# Shaping a minibinder against the Streptomyces K structural protein

The target was the K structural protein from Streptomyces, or possibly one domain of it. Its binding site consisted almost entirely of loops.

Target sequence: MSAPSAHPRHGRRFGVDIQPITSTETVTADRAWLMNLHGSGMNTTITLDVTKFTSGTHYVAASGPLMPYHRFKSGLPLGRLTASGLYAPYKADATDGSEVLAGLLATETTFNPTTTKVAAALLVHGQVKTAKLPVALTVPAAEDRTDSIVFTA

Starting 64-residue minibinder: SEENRRRFERIVAEMLAELEGLSPEDEEALREVIEAYWERAYDAGLITVDKEGWVQYWLWKLAQ

Predicted starting complex, target first:
Amino acid sequence: MSAPSAHPRHGRRFGVDIQPITSTETVTADRAWLMNLHGSGMNTTITLDVTKFTSGTHYVAASGPLMPYHRFKSGLPLGRLTASGLYAPYKADATDGSEVLAGLLATETTFNPTTTKVAAALLVHGQVKTAKLPVALTVPAAEDRTDSIVFTA
Amino acid sequence: SEENRRRFERIVAEMLAELEGLSPEDEEALREVIEAYWERAYDAGLITVDKEGWVQYWLWKLAQ
């Protein structure tokens, strides 16, 4: 939050704040994959298992002490790990629960590089351009999904 | 500014030199030094990043 007399550029953060533990900041509005604004109002709070994600593929690593946070890409397809209840990248050929598509990471989410569990928002409804997701997704058949997202080309 | 960049770089270089004398597994000792240098840089107006972000970045970077 800027100083009390700061010029009101955007007014407020929009969308879900990133995590309490990272002191947030920013909410990025860049969700080119999301076709309607109602997806953010239906988000579920989840916890990501950071150890299941890969730097570069899923998150941008911290670039220096002045930019000290890792940042998950919004729109990552996620599945729920049966053993822990935490969320990991959707993988169609897995056997740990992440082979069932649960939804998409609703917003870019910053986190401290040493953190292994990260609170996040799961988008489970909405209309989405599949080709604009940050990783390729072959949309699974209905029996292999629990989300209610409409994926379009 | 160029002068502030040089002051910042000097603080970082001094911090890293001090950390070289510590065991890489002694997180408490590493954190104490890293926090002290955060305070110097922050009090000098050279950075705006919060203490926890600074500390976690350097602990992560040193473990690489």
């Amino acid at each position: 939050m800027s100083a009390p007399s700061a010029h009101p550029r955007h007014g407020r953060r929009f969308g879900v704040d990133i995590q309490p533990i990272t002191s947030t900041e920013t909410v990025t509005a860049d969700r080119a994959w999301l076709m309607n604004l109602h997806g953010s109002g239906m988000n579920t709070t989840i916890t990501l298992d950071v150890t299941k994600f890969t730097s570069g593929t899923h998150y941008v690593a911290a670039s220096g002490p002045l930019m000290p946070y890792h940042r998950f890409k919004s729109g990552l397809p996620l599945g729920r790990l049966t053993a822990s209840g935490l969320y990991a990248p959707y993988k169609a050929d897995a056997t740990d629960g992440s082979e069932v598509l649960a939804g998409l990471l609703a917003t870019e989410t910053t986190f401290n590089p040493t953190t292994t569990k990260v609170a996040a928002a799961l988008l489970v409804h909405g209309q989405v351009k599949t080709a604009k997701l940050p990783v390729a997704l072959t949309v699974p058949a209905a029996e292999d999904r629990t989300d209610s997202i409409v994926f379009t080309a | 500014s160029e002068e502030n960049r040089r002051r910042f770089e000097r603080i970082v270089a001094e911090m890293l030199a001090e950390l070289e004398g510590l065991s890489p597994e002694d997180e408490e000792a590493l954190r104490e030094v890293i926090e002290a240098y955060w305070e110097r840089a922050y009090d000098a107006g050279l950075i705006t990043v919060d203490k926890e972000g600074w500390v976690q970045y350097w602990l992560w970077k040193l473990a690489q």

On the target, the site took in a loop running through Gly64, Pro65 and Leu66 to Tyr69, the strand residue His70, and another loop from Asn112 to Thr114. The binder met it mainly with its third helix, helped by its first helix and a loop.

Every structure here, and every gain, loss or tie, was computed rather than measured. Each step made a substitution in the binder and compared the result with the running best.

## Step 1: K61E

We began on the binder's third helix, where Lys61 had no steady contact with the target. With glutamate there, the design came out behind in the prediction. Glu61 found no lasting partner either, and the pose shifted. The charge reversal may have mattered, but the contacts did not explain the loss.

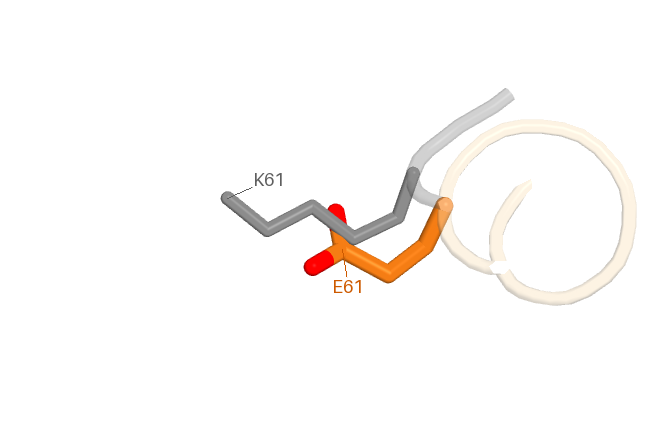
K61E, with the old side chain gray and the new one orange; target residues, blue in these close-ups, are too distant to appear here. Dashes in these pictures mark polar contacts in a single prediction; the description keeps to bonds found in a majority of the models.

## Step 2: Y57F

Tyr57, also on the third helix, lay against the target's Ala62, Gly64, Pro65 and Pro68. Changing it to phenylalanine left the prediction about level, so the starting design remained the running best. Phe57 covered the same residues in a shifted pose, suggesting that the ring mattered more than the hydroxyl.

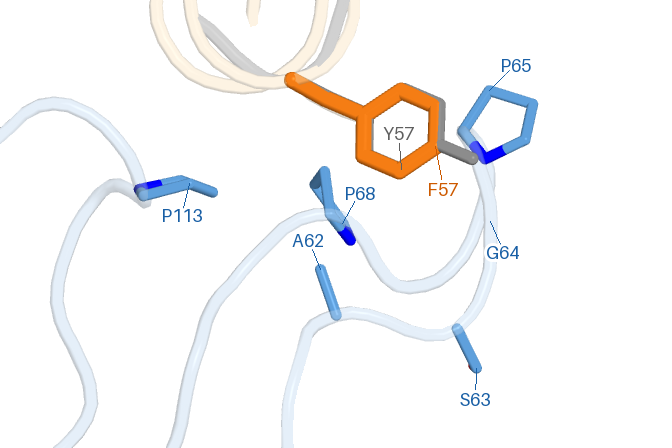
Y57F beside the target's Ala62, Gly64, Pro65 and Pro68.

## Step 3: W54Y

The binder's Trp54, on the same helix, rested on the target's Pro65. Tyrosine in its place came out ahead in the prediction and became the running best. Tyr54 still met Pro65, and the pose shifted. Aromatic faces pack well against proline, and the smaller ring perhaps let the helix settle more comfortably.

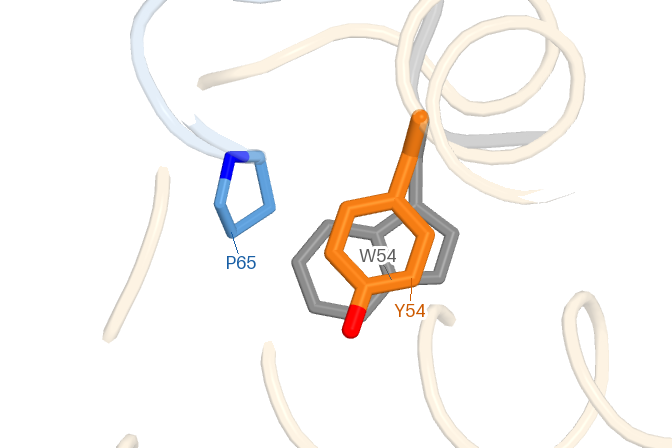
W54Y near the target's Pro65, with the old binder laid onto the new pose.

## Step 4: Q56Y

Gln56, on the third helix, touched the target's Asn112 and Thr114 and hydrogen-bonded to the latter. The tyrosine variant was roughly even in the prediction and was not kept. Tyr56 touched both residues without the hydrogen bond, so its broader surface may have offset the lost polar interaction.

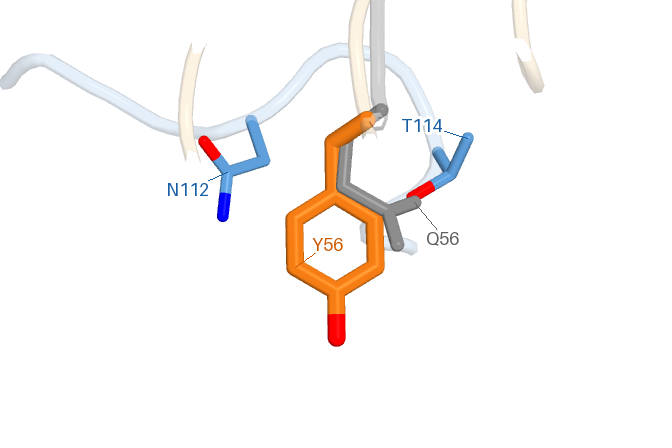
Q56Y beside the target's Asn112 and Thr114.

## Step 5: F8L

In the running best, Phe8 reached from the binder's first helix to the target's Pro65 and Leu66. Leucine here came out behind in the prediction. The pose shifted, and Leu8 touched only Leu66. Although still hydrophobic, it probably lacked the breadth to cover that turn of the loop.

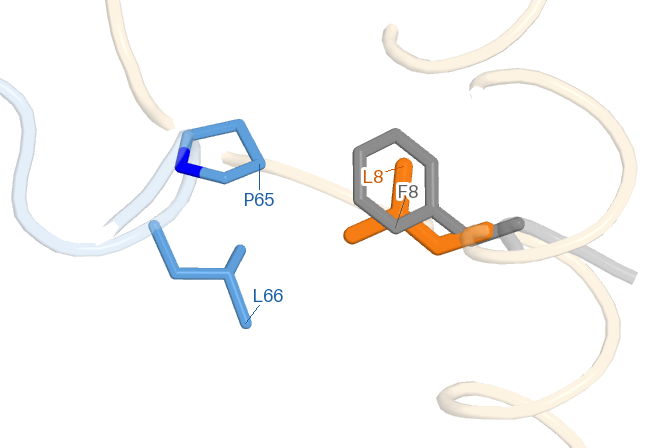
F8L next to the target's Pro65 and Leu66.

## Step 6: Y57H

Next, histidine replaced the binder's Tyr57, whose ring lay over the target's Ala62, Gly64, Pro65 and Pro68. The prediction put this design far behind. No reliable pose emerged, so we could not read its contacts. A smaller, more polar ring was plausibly a poor match for this nonpolar stretch.

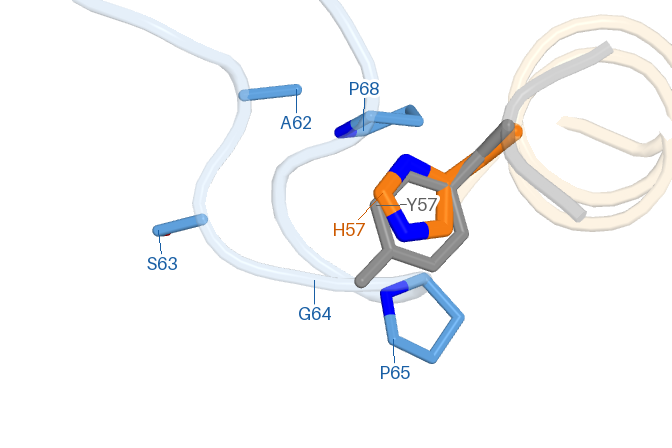
Y57H with the target's loop from Ala62 to Pro68.

## Step 7: W58L

Trp58, the next residue along the binder's helix, leaned on the target's Pro65. With leucine substituted, the design came out far behind in the prediction. The model could not place it on the target with confidence. The large indole may have been needed to cover the proline, to support the binder's fold, or both.

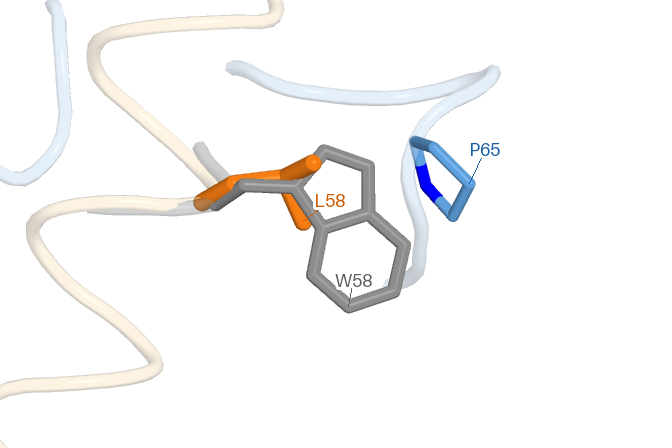
W58L near the target's Pro65, with the variant laid onto the earlier design's pose.

## Step 8: W60F

The binder's Trp60 bridged separate parts of the site, the target's His70 and Pro113. Exchanging it for phenylalanine left the design a long way behind in the prediction. Phe60 held on to Pro113 but lost His70. Being aromatic was apparently insufficient where the span called for tryptophan's longer ring system.

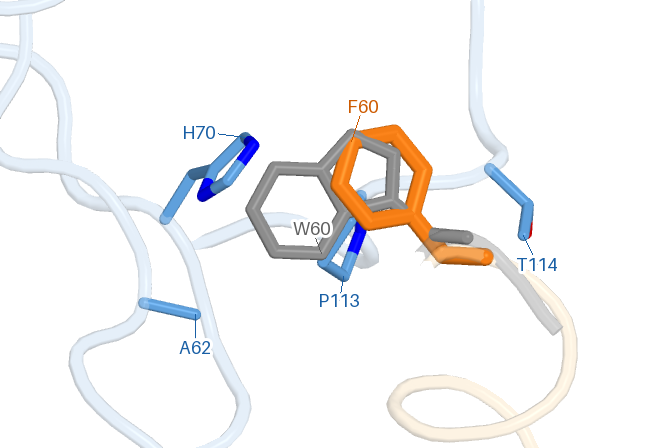
W60F among the target's Ala62, His70, Pro113 and Thr114.

## Step 9: Y57F

Phenylalanine again replaced Tyr57 over the target's Ala62, Gly64, Pro65 and Pro68, this time in a binder carrying Tyr54. It came out ahead in the prediction, and the running best now held both substitutions. The pose shifted while position 57 kept its partners, so the contacts did not account for the gain. Comparison with step 2 suggested that the effect depended on the neighboring residues.

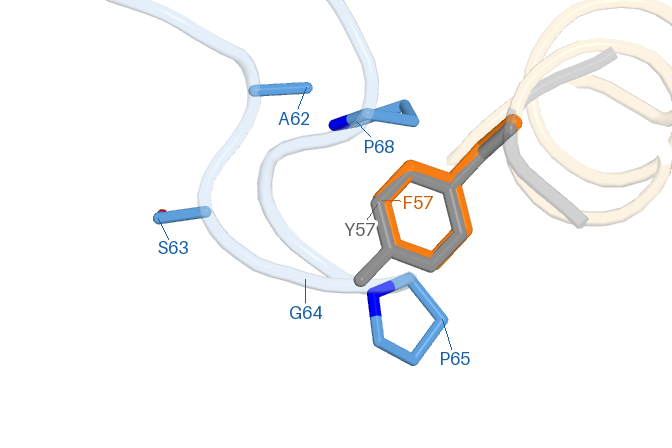
Y57F against the target's Ala62, Gly64, Pro65 and Pro68.

## Step 10: F8I

Back on the first helix, isoleucine took the place of Phe8, which touched the target's Pro65 and Leu66. This variant finished far behind in the prediction. Ile8 retained only Leu66. Besides its shorter reach, isoleucine branches close to the backbone, which may have made it an awkward fit in the helix.

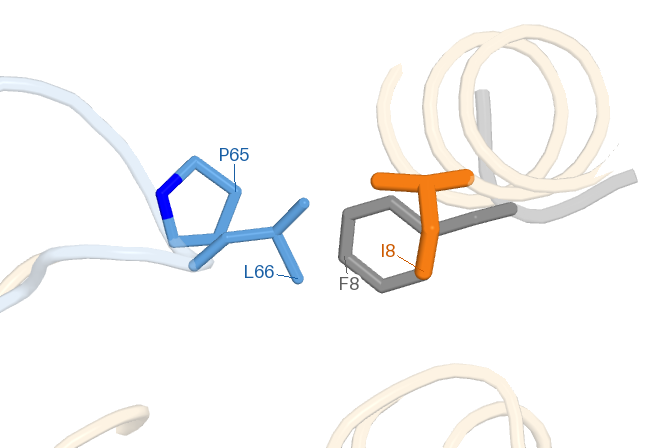
F8I beside the target's Pro65 and Leu66.

## Step 11: F8M

Methionine was then tried for the binder's Phe8, at the same contact with the target's Pro65 and Leu66. In the prediction, it came out behind. Met8 only grazed Leu66 and missed Pro65. A slender, flexible chain seemed unable to supply the packing surface of a flat ring.

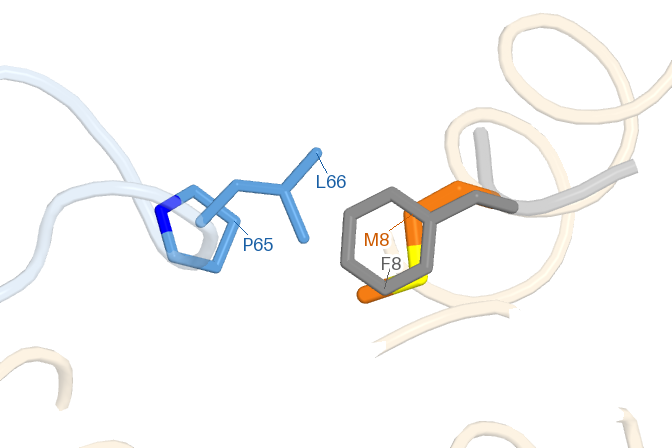
F8M near the target's Pro65 and Leu66.

## Step 12: F8N

Here the binder's Phe8, lying against the target's Pro65 and Leu66, became asparagine. The design fell far behind in the prediction, and its placement on the target was uncertain. A short polar amide would be expected to offer little to these hydrophobic side chains.

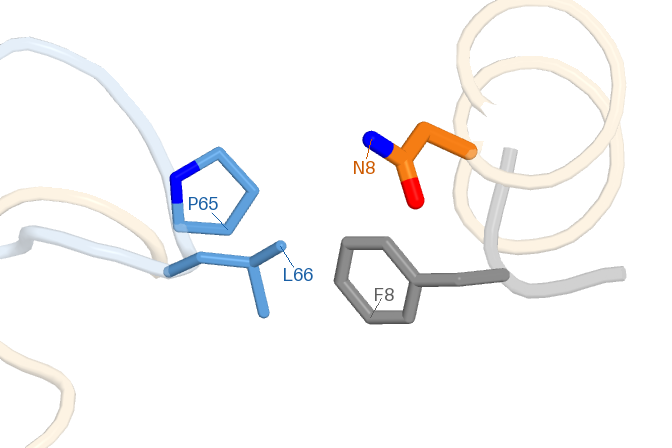
F8N by the target's Pro65 and Leu66, with the variant laid onto the earlier design's pose.

## Step 13: F8H

Histidine offered a different ring in place of the binder's Phe8, facing the target's Pro65 and Leu66. It came out far behind in the prediction. Yet His8 touched both residues, so reaching them was not enough. The likely cost was putting polar ring nitrogens, which need water or hydrogen-bond partners, into greasy surroundings.

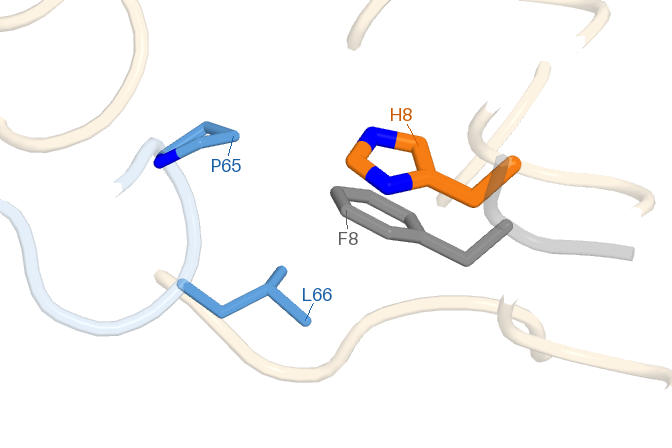
F8H against the target's Pro65 and Leu66.

## Step 14: I47W

Ile47, in a binder loop, nestled against the target's Leu66. Enlarging it to tryptophan put the design far behind in the prediction. Trp47 still touched Leu66 but gained no new partner. The contacts left the loss unexplained, though the extra bulk may have crowded the binder's own packing.

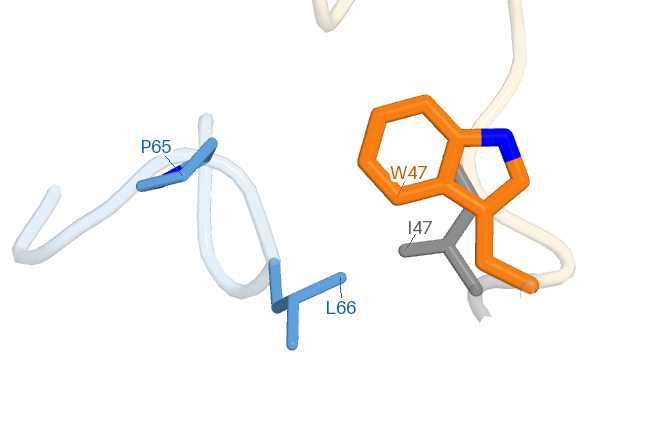
I47W near the target's Pro65 and Leu66.

## Step 15: F8Y

Tyrosine added a hydroxyl to the binder's Phe8, the ring resting on the target's Pro65 and Leu66. The result came out behind in the prediction. In a shifted pose, Tyr8 kept Leu66 but lost Pro65, while the binder's Tyr54 picked up a contact with Leu66. Taken together, the variants suggested that position 8 wanted both phenylalanine's shape and its lack of polar groups.

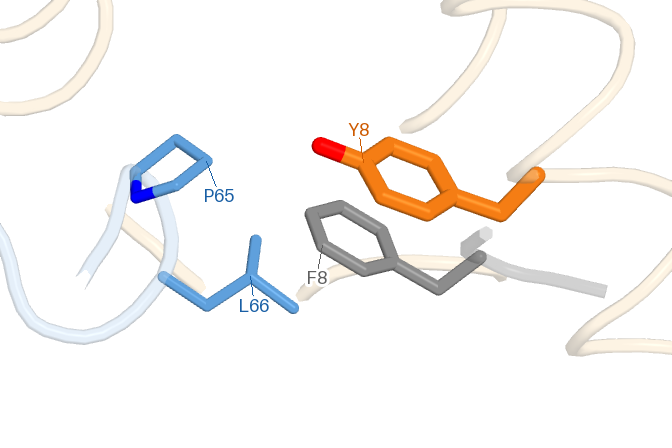
F8Y next to the target's Pro65 and Leu66.

## Step 16: Q56S

The binder's Gln56 now touched the target's Asn112 and hydrogen-bonded to Thr114. Shortened to serine, it came out ahead in the prediction, and Ser56 joined Tyr54 and Phe57 in the running best. Ser56 preserved those interactions and added a hydrogen bond to the backbone of Thr114. A short side chain probably held its hydroxyl at a suitable distance, with less flexibility to give up than glutamine.

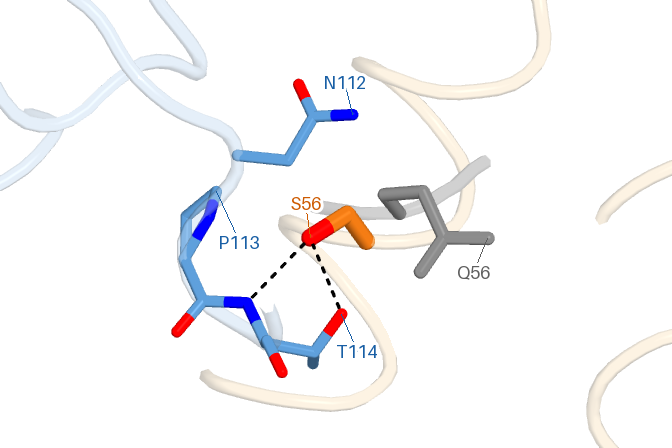
Q56S beside the target's Asn112, Pro113 and Thr114.

## Step 17: F57Y

With Ser56 present, the binder's Phe57, still over the target's Ala62, Gly64, Pro65 and Pro68, was returned to tyrosine. The prediction showed no real difference, and Phe57 stayed. Tyr57 made the same contacts. Either six-membered ring apparently suited this surface, with phenylalanine's advantage appearing in only one background.

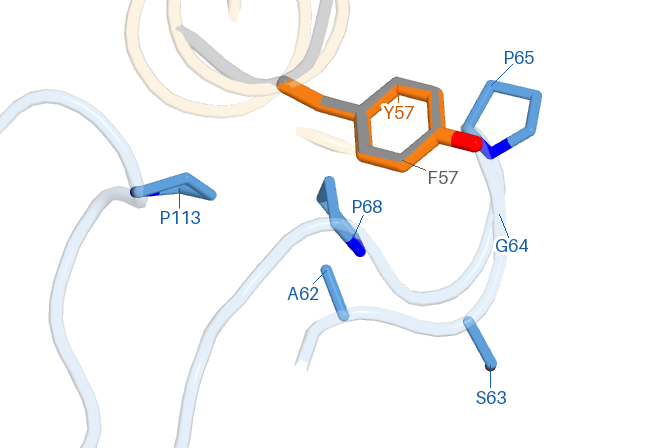
F57Y by the target's Ala62, Gly64, Pro65 and Pro68, with the old binder laid onto the new pose.

## Step 18: E52W

Glu52, early in the binder's third helix, only brushed the target's Asn112. Tryptophan there came out far behind in the prediction. Trp52 made no firmer contact, the pose shifted, and the binder's Ser56 lost its hydrogen bonds to Thr114. The bulky ring seemed to disturb a useful interaction nearby while contributing little itself.

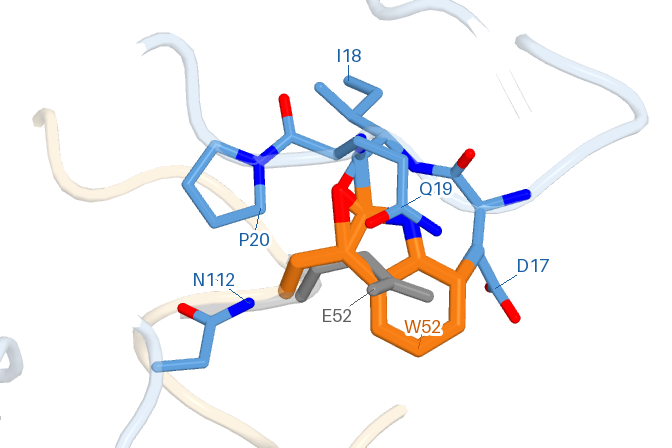
E52W near the target's Asp17 to Pro20 and Asn112, with the old binder laid onto the new pose.

## Step 19: V49E

Val49, in the binder's loop, sat against the target's Leu66 and Pro68 in the running best. The glutamate variant came out behind in the prediction. It adopted a different pose, with Glu49 touching the target's Tyr69 and hydrogen-bonding to Tyr69 and Asn112. Those bonds apparently did not repay the lost hydrophobic packing.

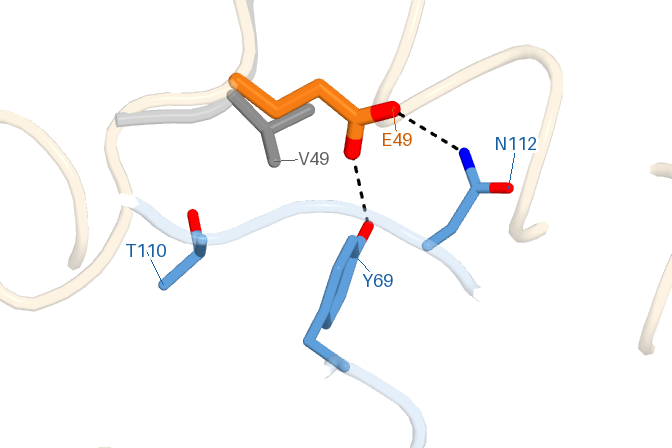
V49E near the target's Tyr69, Thr110 and Asn112, with the old binder laid onto the new pose.

## The resulting design and what the target wants

The overall best was the design from step 16, carrying W54Y, Q56S and Y57F. It came out far ahead of the start in the prediction, with a confidently modelled interface.

Final sequence: SEENRRRFERIVAEMLAELEGLSPEDEEALREVIEAYWERAYDAGLITVDKEGYVSFWLWKLAQ

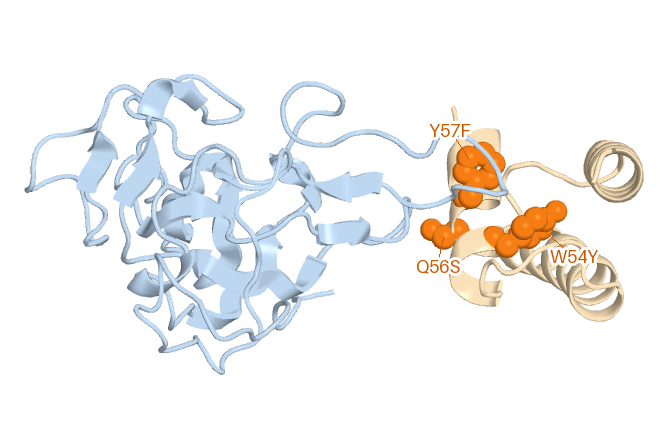
The whole final complex, with the target pale blue, the binder pale orange and the side chains that differ from the start as orange spheres.

The predictions favored an aromatic cradle around the target's Pro65, built from the binder's Phe8, Tyr54, Phe57 and Trp58. Phenylalanine beat every alternative tried at position 8, tyrosine was preferred to tryptophan at 54, and position 57 accepted phenylalanine or tyrosine. Tryptophan was favored at both 58 and 60, with Trp60 spanning the target's Ala61, His70 and Pro113 in the final model.

Around that core, the predictions favored compact hydrophobic side chains at binder positions 47 and 49, against the target's Leu66, and a small hydroxyl at 56 to hydrogen-bond with the target's Thr114. The binder's Asp50 also hydrogen-bonded to the target's Tyr69, though it was never varied.

They argued against histidine at binder positions 8 and 57, shrinking the rings at 8, 58 or 60, tryptophan at 47 or 52, and glutamate at 49 or 61. Above all, the predictions favored well-fitted, largely nonpolar rings over the target's proline-bearing loop, with hydrogen bonds at its edges.